The starting design was an antibody Fv modelled against a DUF4926 domain-containing protein from an unclassified Okeania, and the target sequence may be only one domain of that protein.

Target: MPYITSIEQIGLEKGEQIGIVKSSKESIITVLETRFENVPTNIVDAVNQIDNIKSLKQLTKTAVLIDYLESFADLLPHK

Starting Fv: VH: EVQLQQSGTVLARPGASVKMSCEASGYISTDNEMHWVKQRPGQGLEWIGAIEPETGTTSYIQKFKGKAKLTAVTSTTSVYMELSSLTNEDSAVYYCTLLIIRRGSTYWGQGTLVTVSA VL: EIVLTQSPVTLSVTPGDSVSLSCRASRDLKVRLHWFQQTSHESPRLLIKYIFFLDSGIPSRFSGSGSGTDFTLSINSVETEDFGMYFCQQDSELPYTFGGGTKLEIK

Here is the predicted structure of the unmutated complex.
Amino acid sequence: MPYITSIEQIGLEKGEQIGIVKSSKESIITVLETRFENVPTNIVDAVNQIDNIKSLKQLTKTAVLIDYLESFADLLPHK
Amino acid sequence: EVQLQQSGTVLARPGASVKMSCEASGYISTDNEMHWVKQRPGQGLEWIGAIEPETGTTSYIQKFKGKAKLTAVTSTTSVYMELSSLTNEDSAVYYCTLLIIRRGSTYWGQGTLVTVSA
Amino acid sequence: EIVLTQSPVTLSVTPGDSVSLSCRASRDLKVRLHWFQQTSHESPRLLIKYIFFLDSGIPSRFSGSGSGTDFTLSINSVETEDFGMYFCQQDSELPYTFGGGTKLEIK
């Protein structure tokens, strides 16, 4: 029978959220590398620390449209 | 930190000219333009223009071409704005500002009040 | 010259209300739309840069959204210190321009 238990449904939803976060981080870094080539490791590390999906979506749009890497870096949380 | 100090209140008659100053202190990137903004009482902000102090290069919004003249002294961090042919419409607070949003924030002077009355 | 049109001109609210302020641009700004706050008789201060991102020290009750030509500043649960003027500003191209402003005032 193709039923999903409550525990399995929670697991699928958590797995989807983890995948969205991971894919968003990878997309941001790919866009930055494509546009600016050599992205410093401190910027990559800062992007990888962000887990908020809304923030990652805003940063993805910004990575595509912003004119300077230094301006993008200034938007990241400090560590 | 960065501070912008503006010259004091000006009382002027219609038809006169006024020259006001803005002096920057603290750490400032050498390629930052000084911007000027007008605000009439209870009204919004109007961008007037900008000057690059090192080169003297200026830009103005059309409304203020011929009204405002921006100058800078290359040996100091001082920038000046002269307003000519004053009318009641020129009565306002005038701010100098560093709009360094590209790699930072913004810094504003305290404003210079200009009052034009007969 | 890029025209920025803000609406409403005035918002009258009670502390604790949530509000949204609109800014519409005559041309695509990409991400170069910023928000300024001016409270009391003080100089303006940067609130939000690049549509979405709070400047340092700005409370999290403020947020920005939008894209292209339509932008929104939101304040979740207005506090008494938030009353004042709000301006959008573009630095996509010279001459830089400001919106006409929205006055947030106590009802």

Binder residues are marked HC (heavy chain) or LC (light chain) and numbered sequentially along each chain, not by an antibody scheme. Unmarked residues belong to the target. Nothing was measured in a lab: the structures were predicted, and every effect was judged from the computed interface.

The Fv sat across two target helices and the short loop from I66 to Y68 between them. In CDR-L2, LC F53 lay against Q58, L59, T62 and L75, with LC F52 beside it on Q58. LC Y50 contacted I66, S71 and L75 and hydrogen-bonded to S71. The framework residue LC K49 rested on L75 and formed a salt bridge with D74.

In CDR-L1, LC K30 touched L65, LC V31 covered L65 and I66, and LC R32 paired with D67. In CDR-H3, HC R102 lay on Y68, formed a salt bridge with E70 and made a backbone hydrogen bond to S71, while HC R103 leaned against E70.

## Round 1: LC F52S

LC F52S was predicted to destabilize the complex severely. The phenylalanine had rested on Q58, and with serine in its place the model could not position the Fv with confidence. Serine is small and polar, so it probably could not replace the broad nonpolar face that the ring offered to the glutamine side chain. The starting design remained the incumbent, meaning the best design so far.

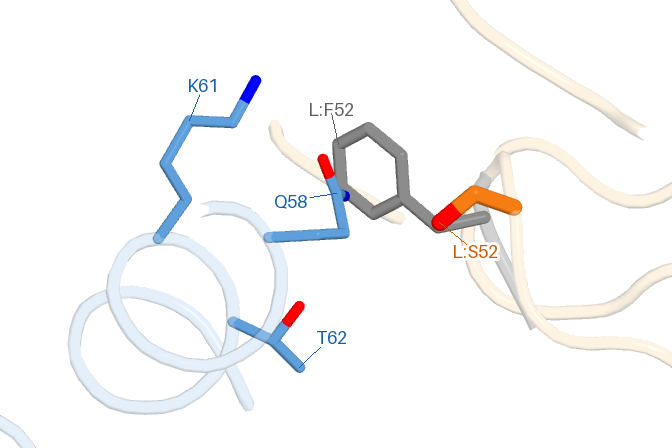
LC F52S near Q58, K61 and T62, with the old side chain in gray, the new one in orange and target residues in blue. Throughout, dashed lines are the polar contacts of just the one model drawn; a bond that most other predictions lack is treated as absent in the text.

## Round 2: HC R103K + LC V31F + LC F53L

Together, HC R103K + LC V31F + LC F53L were predicted to destabilize the complex greatly, and none was kept. The original residues had touched E70 (HC R103), L65 and I66 (LC V31), and Q58, L59, T62 and L75 (LC F53). The variant had no reliable pose to compare with that. A ring at LC 31 may have been too bulky, or leucine at LC 53 too small, but this round could not separate the three mutations.

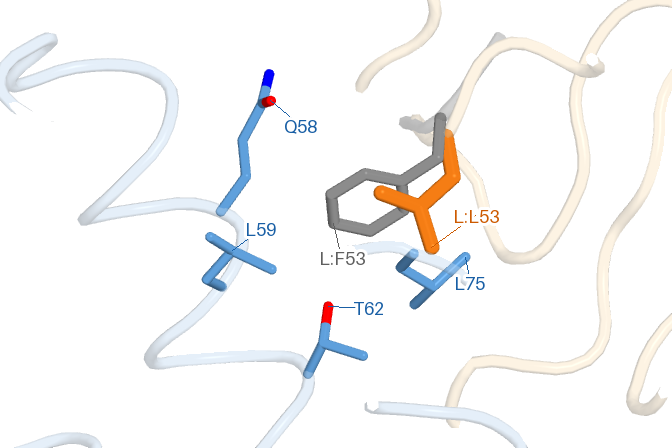
LC F53L with Q58, L59, T62 and L75, the variant laid onto the earlier design's pose.

## Round 3: HC R103L

HC R103L left the predicted stability essentially unchanged. Leucine lay against E70 just as arginine had. The arginine had not formed a salt bridge there, so in this background its charge seemed dispensable and a nonpolar side chain could do the same job. With nothing gained, the incumbent kept HC R103.

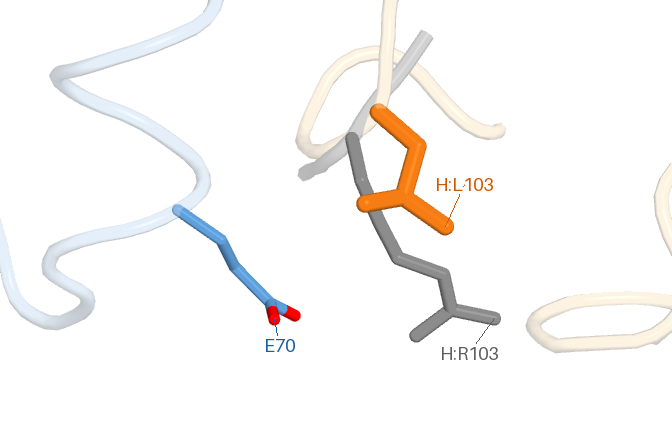
HC R103L beside E70.

## Round 4: LC F53N

A large destabilization was predicted for LC F53N, which was dropped. The phenylalanine had spanned both helices, reaching Q58, L59 and T62 on one and L75 on the other, whereas the asparagine variant found no dependable binding pose. A short amide is a poor partner for two leucines, and burying it would likely cost hydrogen bonds to water without supplying replacements.

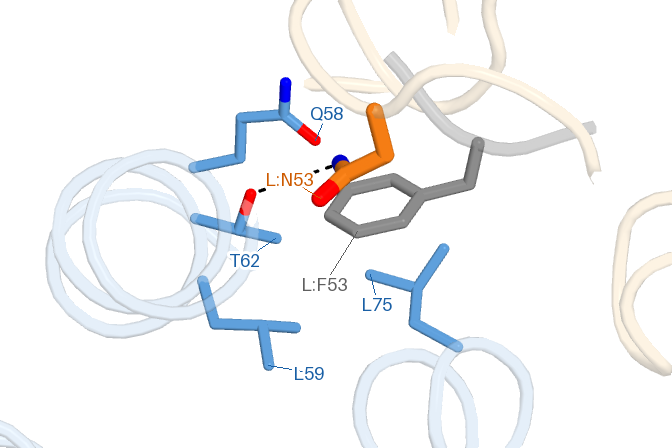
LC F53N among Q58, L59, T62 and L75.

## Round 5: LC F53M

LC F53M was also predicted to destabilize the complex sharply. Methionine preserved the nonpolar character, yet the Fv again could not be placed convincingly on the patch that the ring had covered. Taken with the asparagine result, this suggested that hydrophobicity alone was not enough and that the site preferred the flat, rigid bulk of phenylalanine. LC F53 stayed.

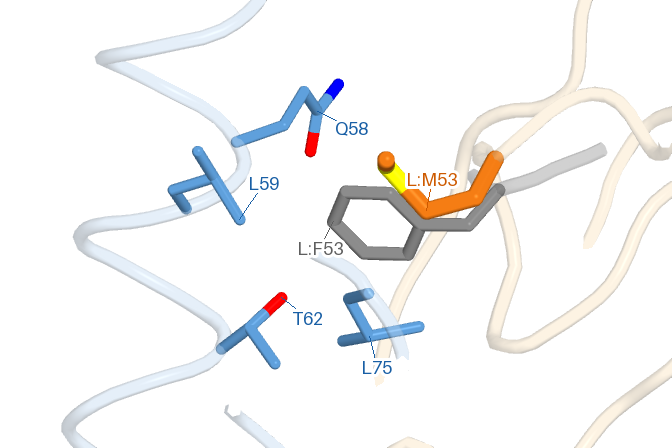
LC F53M against Q58, L59, T62 and L75.

## Round 6: LC R32K

LC R32K was predicted to stabilize the complex, and it became the new incumbent. Lysine kept the salt bridge with D67 and also settled its side chain against that residue. Next door, LC V31 gave up I66 and picked up K61. The slightly shorter lysine may have let CDR-L1 fit more snugly against the target loop while still answering the aspartate's negative charge.

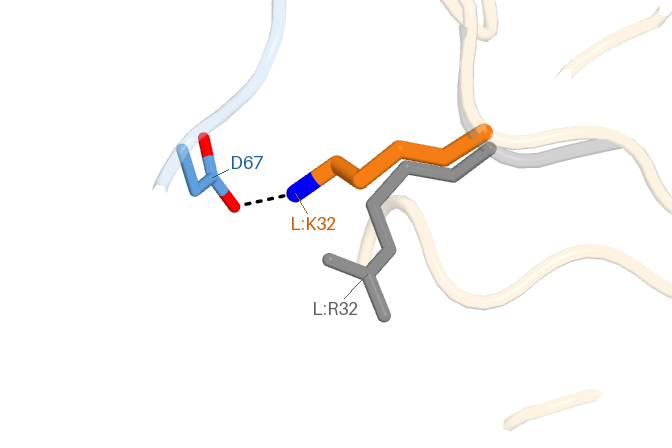
LC R32K next to D67.

## Round 7: HC R103Q + HC G104F + LC Y50R

The combination HC R103Q + HC G104F + LC Y50R was predicted to destabilize the complex heavily. In the incumbent, HC R103 now only grazed D74, HC G104 made a backbone hydrogen bond to D74, and LC Y50 lay across I66, S71 and L75. No trustworthy pose emerged for the variant, and it was discarded.

Putting a charge against isoleucine and leucine could have been costly, as could forcing a large ring into a glycine position close to the target. Neither was tested alone, so both remained guesses.

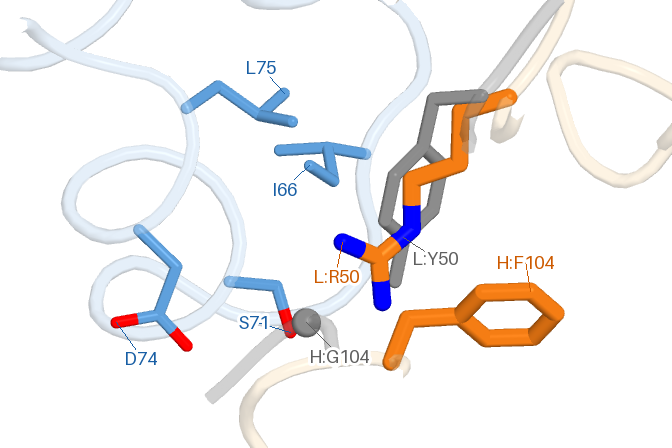
LC Y50R and HC G104F with I66, S71, D74 and L75.

## Round 8: HC S105R

Predicted stability hardly moved with HC S105R. Neither serine nor arginine held a steady contact with the target from this CDR-H3 position, so the added charge had no direct partner. Elsewhere, LC K49 regained the D74 salt bridge seen in the starting design, and LC V31 slipped off K61. The incumbent was retained.

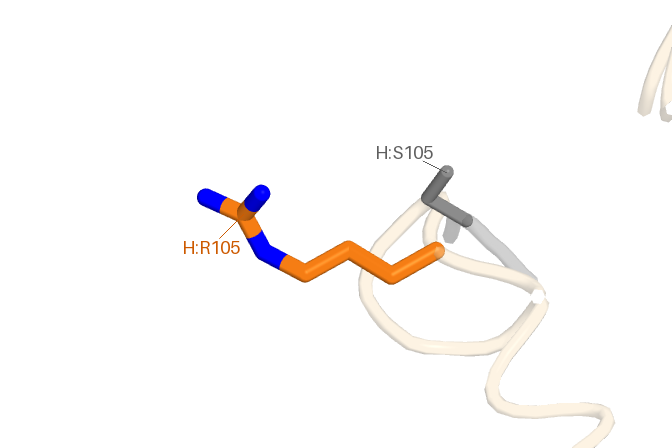
HC S105R, with no target residue close enough to be drawn.

## Round 9: HC R103L

HC R103L, now made on the LC K32 background, was predicted to destabilize the complex. The arginine had been brushing D74, while leucine lay against E70 instead. LC K49 recovered its salt bridge with D74, but the backbone hydrogen bond from HC G104 to D74 disappeared.

The same mutation had been neutral in round 3, when both side chains touched E70. A plausible reading is that arginine became more useful once it sat near D74, so the cost of removing it depended on the surrounding design. HC R103 was kept.

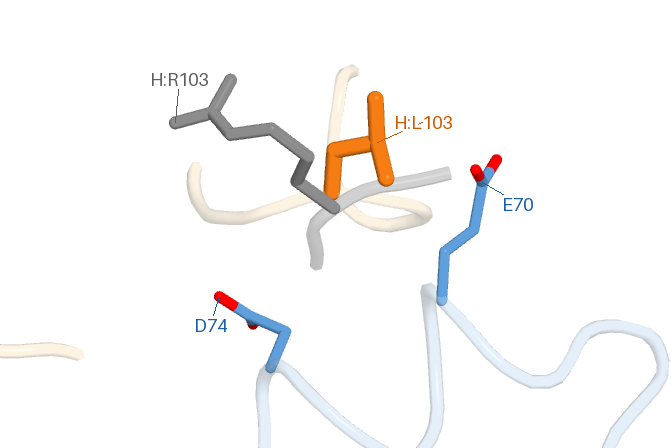
HC R103L with E70 and D74.

## Round 10: HC R102K + HC S105R + LC V31I

HC R102K + HC S105R + LC V31I was predicted to stabilize the complex, and all three mutations passed into the incumbent. LC I31 touched K61, T62, L65 and I66, where valine had reached only K61 and L65. Isoleucine adds one carbon to the same branched shape, which could suit this largely nonpolar surface at the end of the helix.

HC K102 held on to Y68 and the backbone hydrogen bonds with S71, though the salt bridge with E70 became a simple packing contact. HC R105 made a marginal contact with D74, HC I101 came to rest on Y68, and HC G104 lost its hydrogen bond to D74. The wider reach of LC I31 was an attractive explanation, but it was never isolated, and HC S105R alone had been neutral.

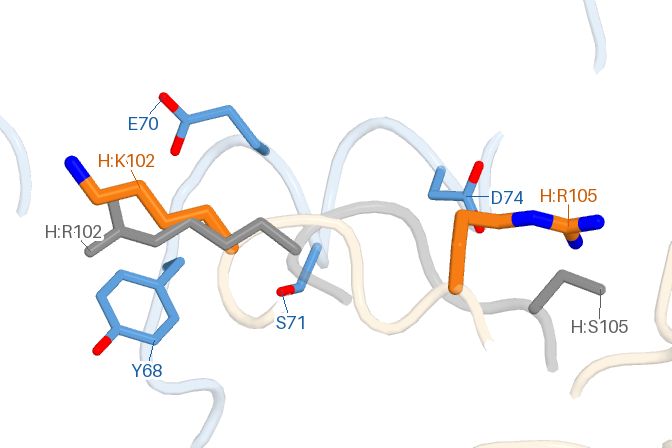
HC R102K and HC S105R with Y68, E70, S71 and D74.

## Round 11: HC I101V

For HC I101V, the prediction was no appreciable change in stability. Valine sat on Y68 as isoleucine had, which suggested that either branched nonpolar side chain could cover this part of the tyrosine. The incumbent continued with HC I101.

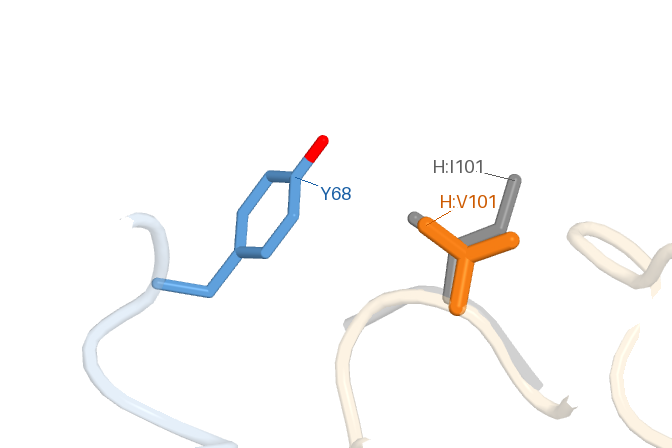
HC I101V against Y68.

## Round 12: LC F52M

LC F52M was predicted to leave the complex about as stable as before. Methionine maintained the contact with Q58 and extended to S55, while LC F53 lost touch with T62. Unlike its neighbour, LC 52 apparently did not need a ring, and a long nonpolar side chain was enough. It offered no advantage, so LC F52 was retained.

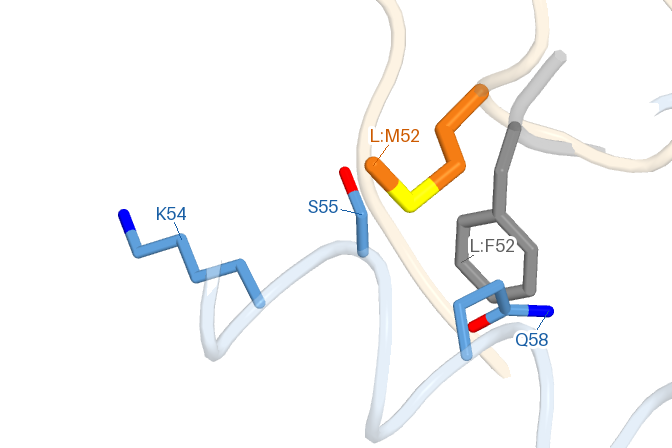
LC F52M near K54, S55 and Q58.

## Round 13: LC F52N

With LC F52N, the complex was predicted to be far less stable. Asparagine still touched Q58, and LC F53 again lost T62. That loss had also accompanied the harmless methionine, so the contacts did not explain the drop. The chemistry gave a better clue: serine and asparagine, both small and polar, fared badly, while the larger, nonpolar phenylalanine and methionine were accepted. The mutation was not carried forward.

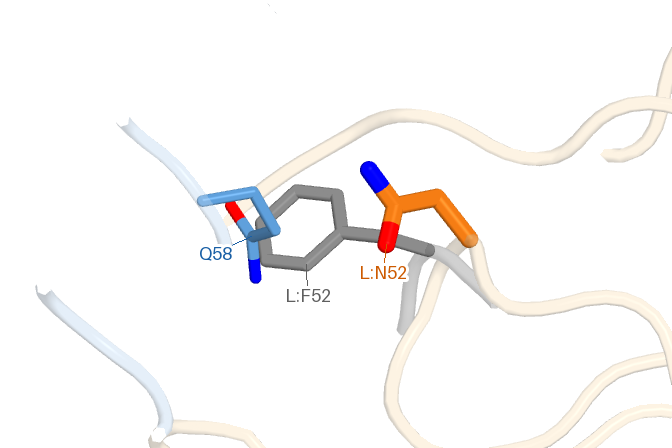
LC F52N beside Q58.

## Round 14: LC Y96W

LC Y96W was predicted to stabilize the complex and took over as the incumbent. Neither tyrosine nor tryptophan at this CDR-L3 position had a persistent target contact, so the contacts did not account for the gain. This part of CDR-L3 commonly lies against the heavy chain, and a larger ring might have supported CDR-H3, but that was speculation.

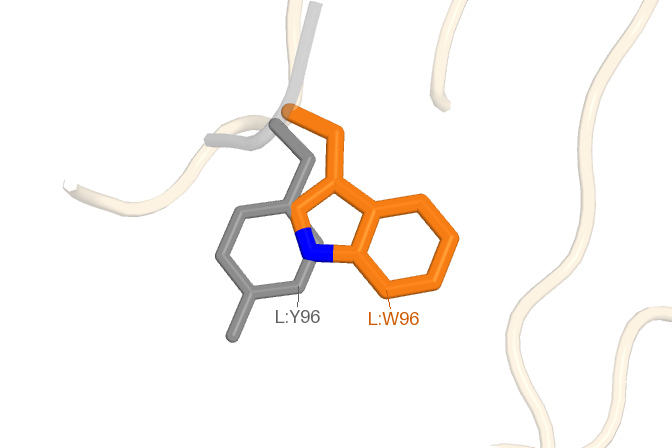
LC Y96W, with no target residue near enough to be shown.

## Round 15: HC K102M + LC F52L + LC F53L

A major destabilization was predicted for HC K102M + LC F52L + LC F53L, and the set was rejected. HC K102 had lain on Y68 and E70 with backbone hydrogen bonds to S71, and the two phenylalanines had covered Q58, L59, T62 and L75. The variant could not be docked with any confidence. It lacked both rings and a positive charge near E70. The earlier results at LC 53 made that position a suspect, although the blame could not be assigned.

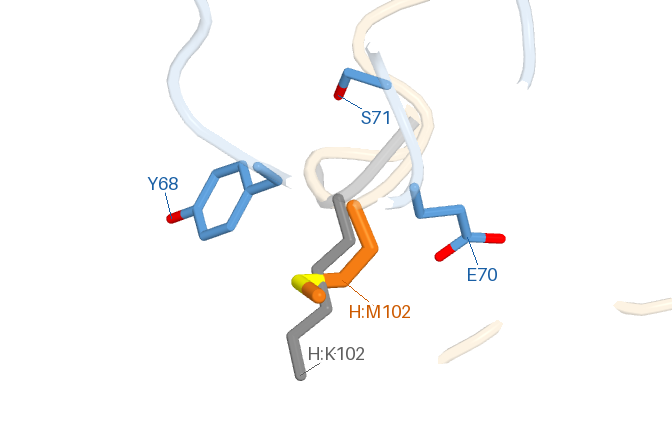
HC K102M with Y68, E70 and S71.

## The overall best design

The best design was the round 14 incumbent, carrying HC R102K + HC S105R + LC V31I + LC R32K + LC Y96W. It was predicted to form a much more stable complex than the starting Fv, with a confidently modelled interface in which HC R103 formed a salt bridge with D74.

Final Fv: VH: EVQLQQSGTVLARPGASVKMSCEASGYISTDNEMHWVKQRPGQGLEWIGAIEPETGTTSYIQKFKGKAKLTAVTSTTSVYMELSSLTNEDSAVYYCTLLIIKRGRTYWGQGTLVTVSA VL: EIVLTQSPVTLSVTPGDSVSLSCRASRDLKIKLHWFQQTSHESPRLLIKYIFFLDSGIPSRFSGSGSGTDFTLSINSVETEDFGMYFCQQDSELPWTFGGGTKLEIK

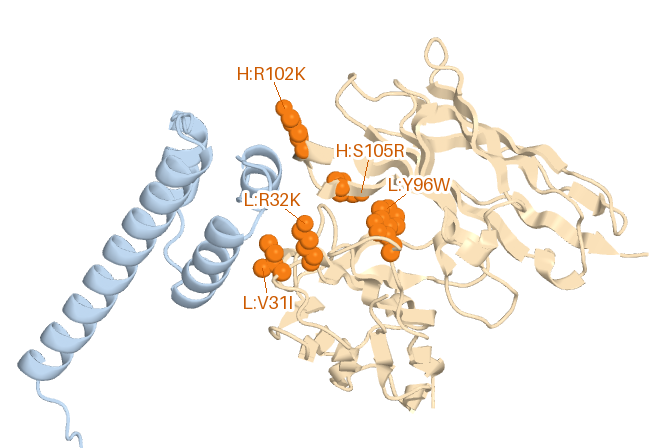
The whole final complex, with the target in pale blue, the binder in pale orange and the side chains that differ from the start as orange spheres.

## What this target wanted

The predictions favored nonpolar cover for the two helices. Phenylalanine at LC 53, over Q58, L59, T62 and L75, was the clearest preference, since every design that replaced it fared far worse. LC 52 needed a large nonpolar side chain on Q58, either phenylalanine or methionine. The best design also had LC Y50 on I66 and L75, LC K49 on L75, and LC I31 across K61, T62, L65 and I66, though none was tested alone.

Around the acidic residues, the predictions favored positive partners: lysine over arginine at LC 32 for D67, and arginine at HC 103 once it lay near D74. HC K102 covered Y68 and E70 and made backbone hydrogen bonds with S71, while isoleucine or valine at HC 101 suited Y68. Tryptophan was preferred at LC 96 despite having no steady target contact.

The changes to avoid, by these predictions, were small polar residues at LC 52, loss of the ring at LC 53, and leucine at HC 103 when that position faced D74.